Refining a minibinder against an XRE family regulator

The target was a DNA-binding XRE family transcriptional regulator from Bacillaceae.

Target sequence: MIKMELTNRELTRVLIAEQGKNLKEFAQHINISQTYLTQILNGNRHPSPTVANKIAKGLNQQIKDIFTIENFTNDNRLNKLQQGGVRIAERSN

Starting minibinder: SEEEEKEIVDLLYLFAGEIAKNPEKFIEKEFADDPERGKRFIKRLRKEGLSAKEAVDLLAKESPDFAEMLKDFGVSLEEFKEILEEVAKNQ

All structures and outcomes described here were predicted by computation, and none was measured.

In the first trial, the predicted verdict on Met69His was much weaker binding. Met69, in the binder's fifth helix, had packed against the target's Pro49, Thr50 and Asn53, and with histidine there the binder could no longer be placed reliably. Methionine is flexible and largely nonpolar, so it can mould itself to a surface. A rigid, more polar ring probably suited this patch less well.

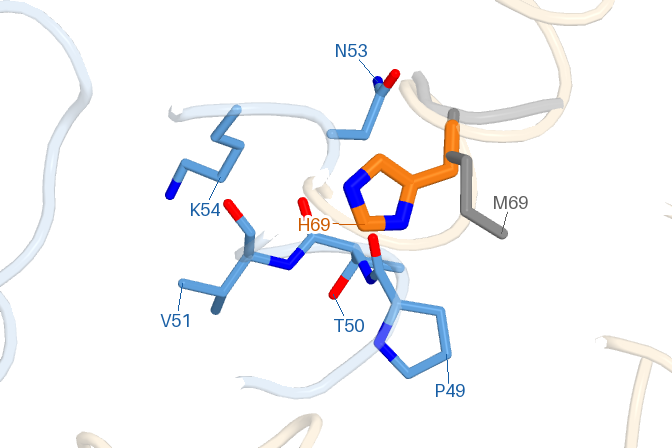
Met69His, overlaid on the earlier pose, near target Pro49, Thr50 and Asn53, with the old side chain gray, the new one orange and target residues blue. Here and below, any dashes link polar atoms that lie close in one sampled model; only those that persist from model to model count as bonds in the text.

Following Val75Glu, the modelled complex showed severely impaired binding. Val75 lay in a binder loop and had no lasting contact with the target, yet the variant had no dependable docking position. Lost contacts cannot explain this. One possibility is that a charge in place of a small hydrophobic group disturbed the binder's own fold.

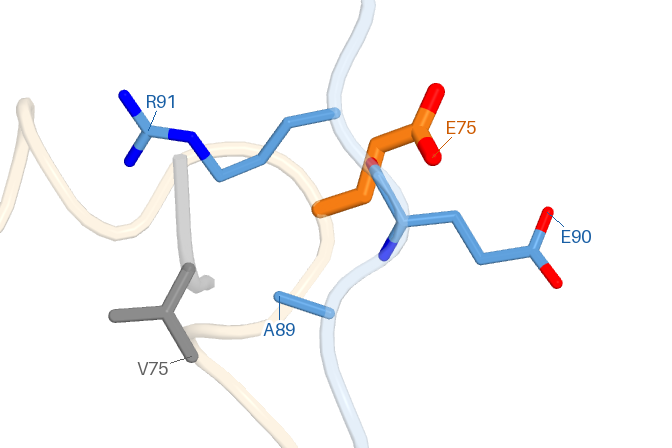
Val75Glu, overlaid on the earlier pose, with target Ala89, Glu90 and Arg91.

Lys6Glu rendered the binder neither more nor less sticky in the prediction. Lys6, in the first helix, had only grazed the target's Gln82, and the glutamate found no regular partner. Elsewhere, binder Met69 lost its packing on target Thr50 at no evident cost. Tolerance of a charge reversal suggested that position 6 contributed little, and the starting design was retained.

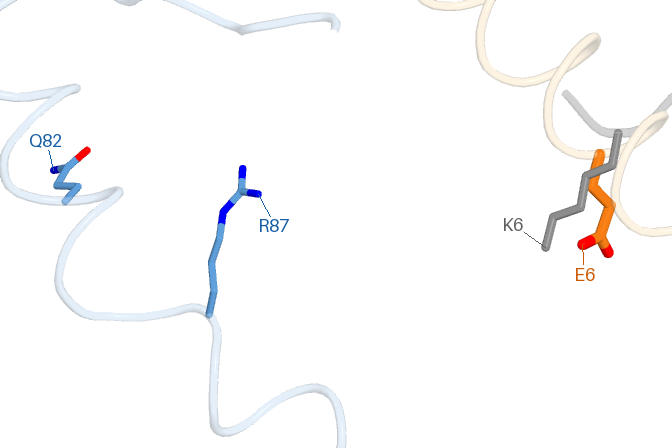
Lys6Glu with target Gln82 and Arg87.

With Asp33Leu engineered into it, the binder was predicted to be a looser partner. Asp33, in a binder loop, had formed hydrogen bonds with the backbone and side chain of the target's Ser33 while resting against its Tyr36. Leucine kept the packing on Tyr36, but its hydrocarbon side chain could not form those bonds. The neighbouring binder residue, Ala32, also lost touch with Tyr36.

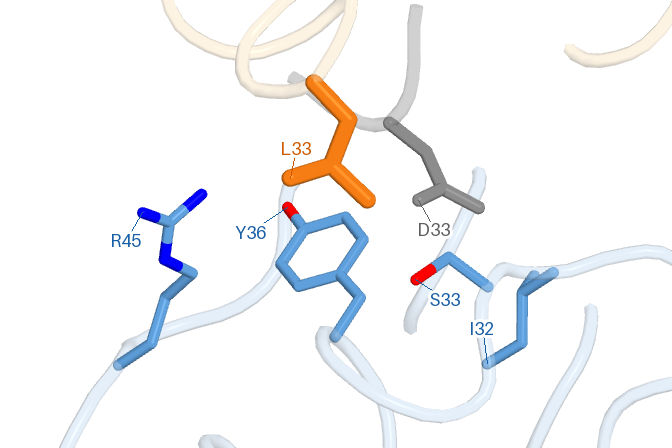
Asp33Leu with target Ile32, Ser33, Tyr36 and Arg45.

Asp33Ser was likely to be highly detrimental to binding, relative to the best design so far. No trustworthy binding arrangement emerged. Serine can form hydrogen bonds, but it is shorter than aspartate and uncharged, and its hydroxyl presumably could not replace the carboxylate's hold on target Ser33. Polarity alone was evidently not enough.

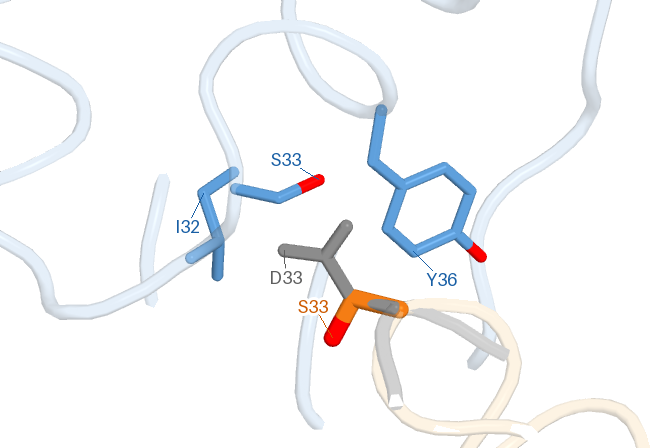
Asp33Ser with target Ile32, Ser33 and Tyr36.

For Glu2Asp, the computed verdict was that binding held steady. Neither residue, at the beginning of the binder's first helix, made a persistent contact with the target. The binder shifted its position, but shortening this side chain while preserving its charge brought no clear gain, and the swap was not kept.

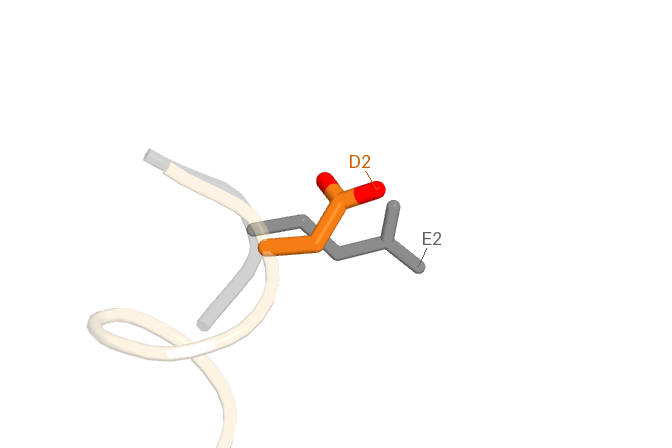
Glu2Asp, with the old binder overlaid on the new pose and no target residue near enough to draw.

After Glu18Arg, the complex showed a steep fall in predicted binding. Glu18, in the first helix, had packed on the target's Met1 and Ile2 and formed a hydrogen bond with the backbone of Ile2. The arginine variant could not be docked with confidence. A carboxylate accepts hydrogen bonds, whereas arginine is a longer, positively charged donor, so it was probably unable to grip the target's amino-terminal segment in the same way.

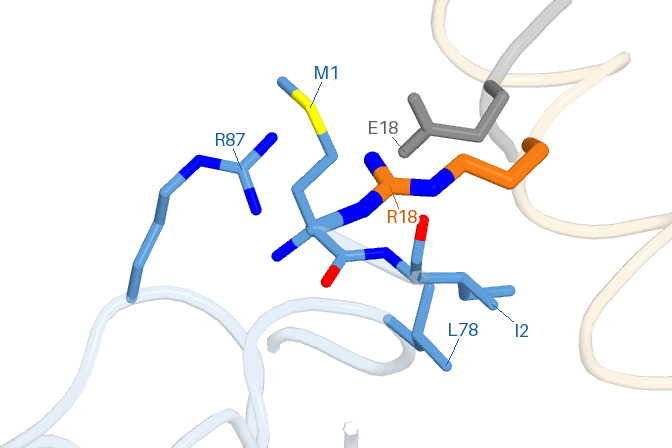
Glu18Arg with target Met1, Ile2, Leu78 and Arg87.

Glu30His made the modelled binder far less sticky toward the target. Glu30, in the second helix, had both packed against and hydrogen bonded to the target's Thr50. With histidine, the position of the whole binder became uncertain. Threonine's hydroxyl is a good partner for a carboxylate, and the ring may have lacked the reach, charge or geometry to substitute.

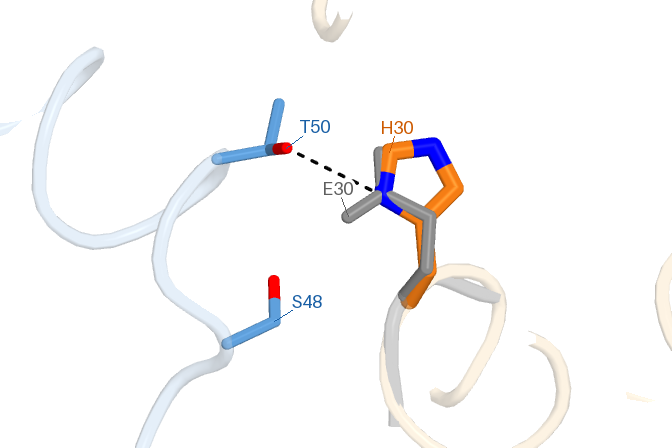
Glu30His with target Ser48 and Thr50.

When Phe26Tyr was introduced, the binder became a tighter predicted partner. Both aromatic rings, projecting from the second helix, packed on the target's Pro49, a familiar pairing because proline stacks well against an aromatic face. The binder moved on the target, and its Met69 lost contact with target Thr50. No new bond to the target appeared for the added hydroxyl, so the contacts did not account for the gain. This variant became the best design so far.

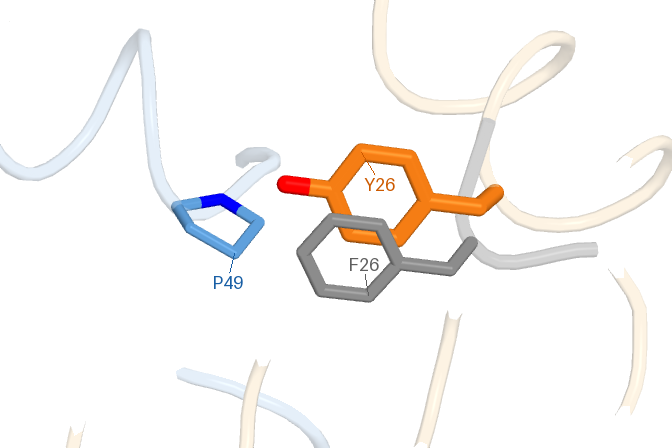
Phe26Tyr with target Pro49.

Against this Tyr26 design, Asp72Leu was expected to be detrimental to binding. Asp72, in the fifth helix, had made a hydrogen bond to the target's Asn53 and had packed on and formed a salt bridge with its Lys57. Leucine merely brushed these residues. The binder shifted, gaining a hydrogen bond from Glu30 to target Ser48 but losing the packing of Lys29 on target His46 and of Asp65 on target Thr50. The likeliest cause of the decline was that a polar, positively charged patch had lost its acidic partner.

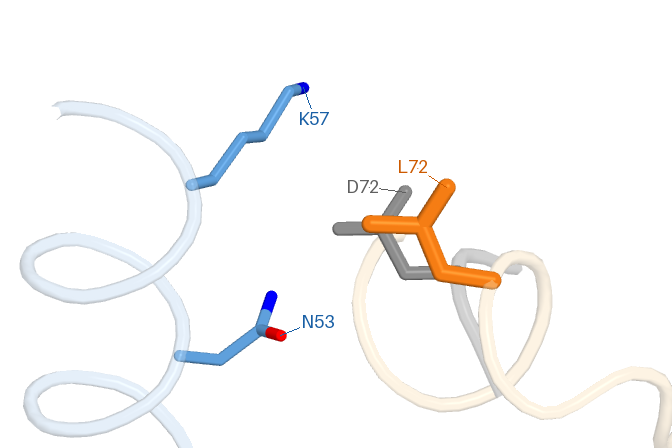
Asp72Leu with target Asn53 and Lys57.

The modelled verdict on Asp33Ile was a large loss of binding. Isoleucine packed against the target's Ser33 and Tyr36, but the aspartate's hydrogen bonds to Ser33 were gone, as was the contact between binder Lys29 and target His46. As with leucine, hydrophobic packing seemed a poor exchange for polar bonds. Branching close to the backbone may also have strained the loop.

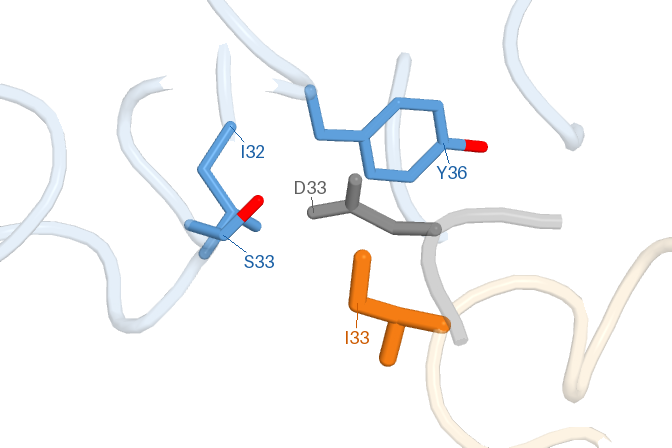
Asp33Ile with target Ile32, Ser33 and Tyr36.

Following Asp33Asn, predicted binding was again greatly impaired. Asparagine is nearly the same shape as aspartate, and it preserved the packing on target Tyr36 and the bond to the side chain of target Ser33. It did not preserve the bond to that residue's backbone. Elsewhere, binder Leu11 gained contact with target Ile69, while binder Phe15 and Lys29 lost target Met4 and His46, respectively. The result suggested that the site depended on the charged carboxylate, both of whose oxygens can accept hydrogen bonds.

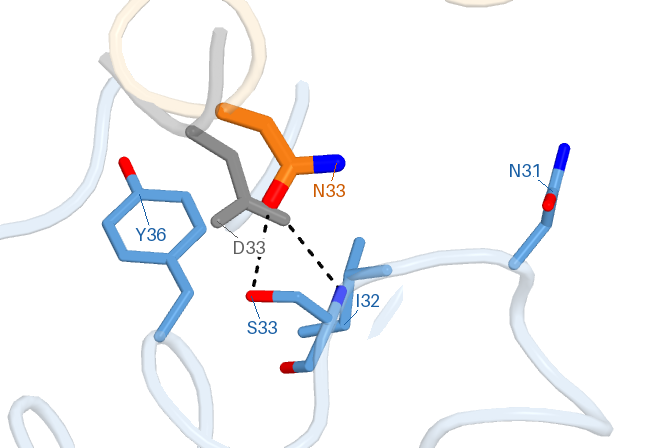
Asp33Asn with target Asn31, Ile32, Ser33 and Tyr36.

Glu7Tyr rendered the binder stickier in the prediction. Glu7, in the first helix, had packed only on the target's Lys64. Tyrosine kept that contact, extended it to target Ile63 and Ile69, and formed a hydrogen bond with the backbone of target Phe67. Its ring could cover hydrophobic side chains while its hydroxyl met the edge of a strand, which plausibly explained the gain.

The binder also settled into a new position, where its Glu4 bonded to target Gln62 and packed on Gln62 and Lys64. The contacts of binder Lys29 with target His46 and of binder Asp65 with target Thr50 were given up. Glu7Tyr/Phe26Tyr was carried forward as the best design so far.

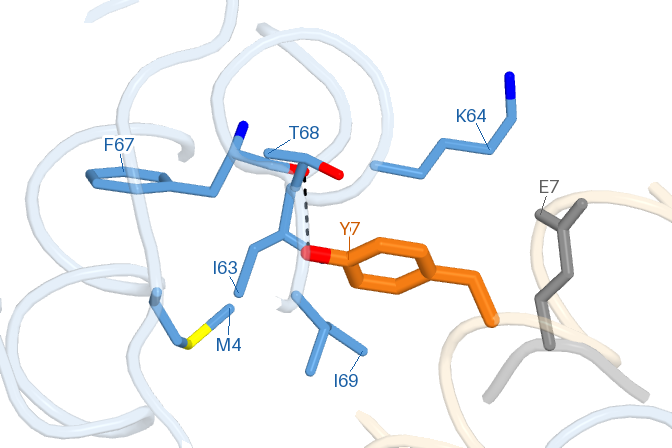
Glu7Tyr, with the old binder overlaid on the new pose, near target Ile63, Lys64, Phe67 and Ile69.

With Tyr26Leu built into that design, the binder was expected to be a much looser partner. Tyr26 had rested on the target's Pro49, and the leucine variant found no convincing way to bind. Since phenylalanine and tyrosine had both supported this contact, the position appeared to need a flat aromatic face, which a smaller, branched hydrophobic group could not supply.

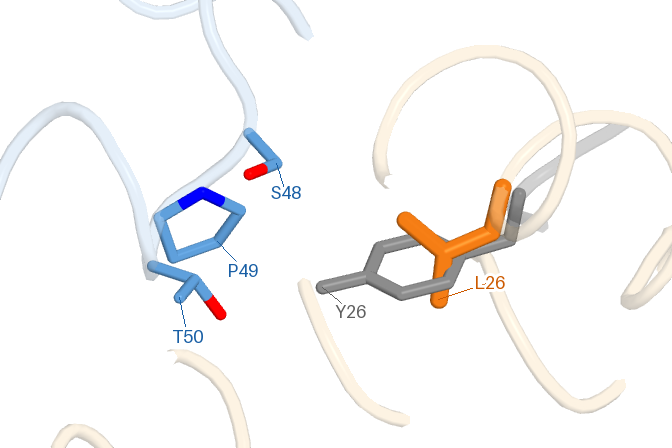
Tyr26Leu, overlaid on the earlier pose, with target Ser48, Pro49 and Thr50.

Asp33Asn, tried now in the Glu7Tyr/Phe26Tyr background, was likely to be very harmful to binding. The aspartate had still been bonded to the backbone and side chain of target Ser33, and had packed on Ser33 and Tyr36. This time the asparagine variant could not be positioned reliably at all. The added contacts around binder Tyr7 apparently did not relieve the dependence on the carboxylate.

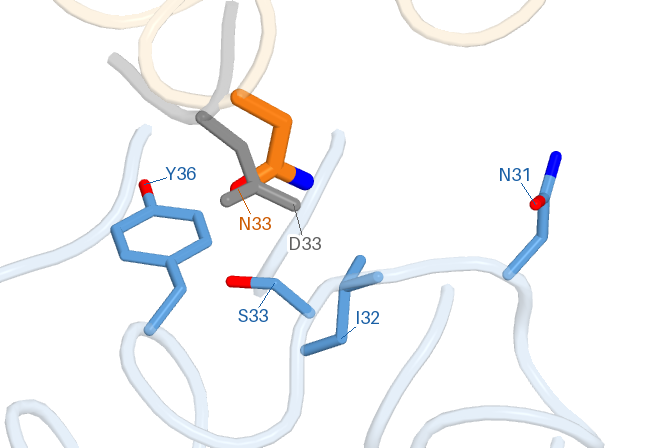
Asp33Asn, overlaid on the earlier pose, with target Asn31, Ile32, Ser33 and Tyr36.

For Leu14Tyr, the computed verdict was sharply worsened binding. Leu14, in the first helix, had packed on the target's Ile2 and Ile69. Tyrosine instead lay against target Asp75 and Leu78 and formed a hydrogen bond with Asp75. The binder shifted, and its Glu18 and Lys29 both lost their hydrogen bonds to the backbone of target Ile2. The ring was probably too bulky for the leucine's place, and its new contacts did not repay the disruption.

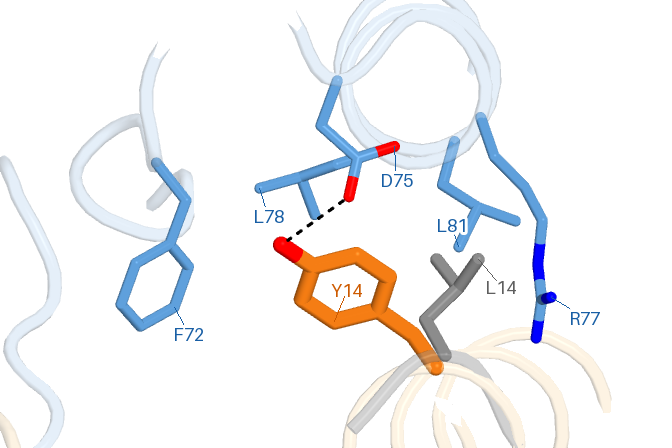
Leu14Tyr, with the old binder overlaid on the new pose, near target Phe72, Asp75 and Leu78.

Following Phe73Leu, the complex showed improved predicted binding. Phe73, in the fifth helix, had packed on the target's Asn53 and Ile63, whereas leucine made only glancing contact with Ile63. The contacts therefore offered no explanation, although a smaller side chain may have eased crowding. The swap was kept.

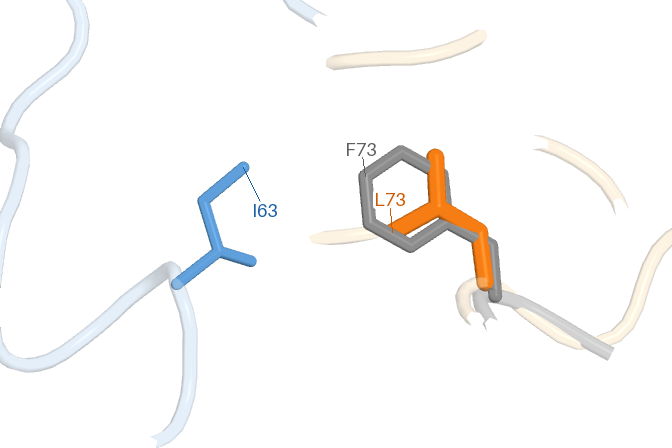
Phe73Leu, with the old binder overlaid on the new pose, near target Ile63.

The best design overall was thus Glu7Tyr/Phe26Tyr/Phe73Leu. It was predicted to bind far better than the starting design, and its interface was modelled with confidence.

Final minibinder: SEEEEKYIVDLLYLFAGEIAKNPEKYIEKEFADDPERGKRFIKRLRKEGLSAKEAVDLLAKESPDFAEMLKDLGVSLEEFKEILEEVAKNQ

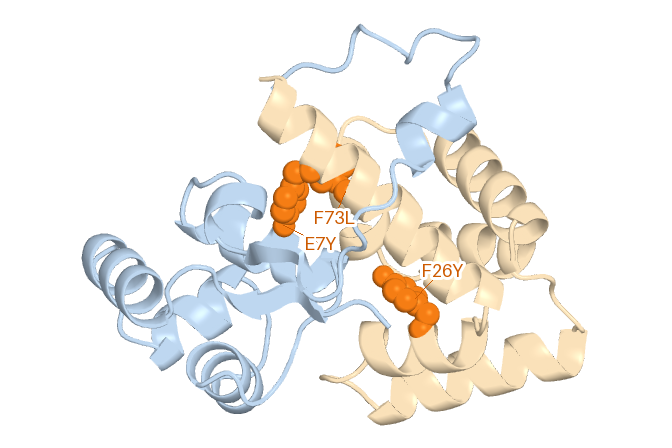
The final complex, with the target pale blue, the binder pale orange and the side chains that differ from the start shown as orange spheres.

Taken together, the predictions favored a hydrophobic centre around the target's Pro49. It was served by an aromatic ring at binder position 26, with tyrosine preferred, and by a flexible methionine at 69. Binder Leu11 and Phe15 also packed there but were not varied. Tyrosine at binder position 7 suited the surface formed by target Ile63, Lys64 and Ile69 and reached the backbone of Phe67. At binder positions 14 and 73, leucine was favored over the aromatic residues compared with it.

Around this centre, the predictions favored acidic side chains with specific partners: binder Glu18 for the backbone of target Ile2, Glu30 for target Ser48 and Thr50, Asp33 for target Ser33, and Asp72 for target Asn53 and Lys57. Binder Asp65 and Glu68 added salt bridges to target Lys54 and Lys57, though neither was tested. Binder positions 2 and 6 tolerated the swaps tried. The changes to avoid were removing the carboxylate at binder position 18, 30, 33 or 72, even for the near match of asparagine at 33, giving up the ring at 26, and placing tyrosine at 14, histidine at 69 or glutamate at 75.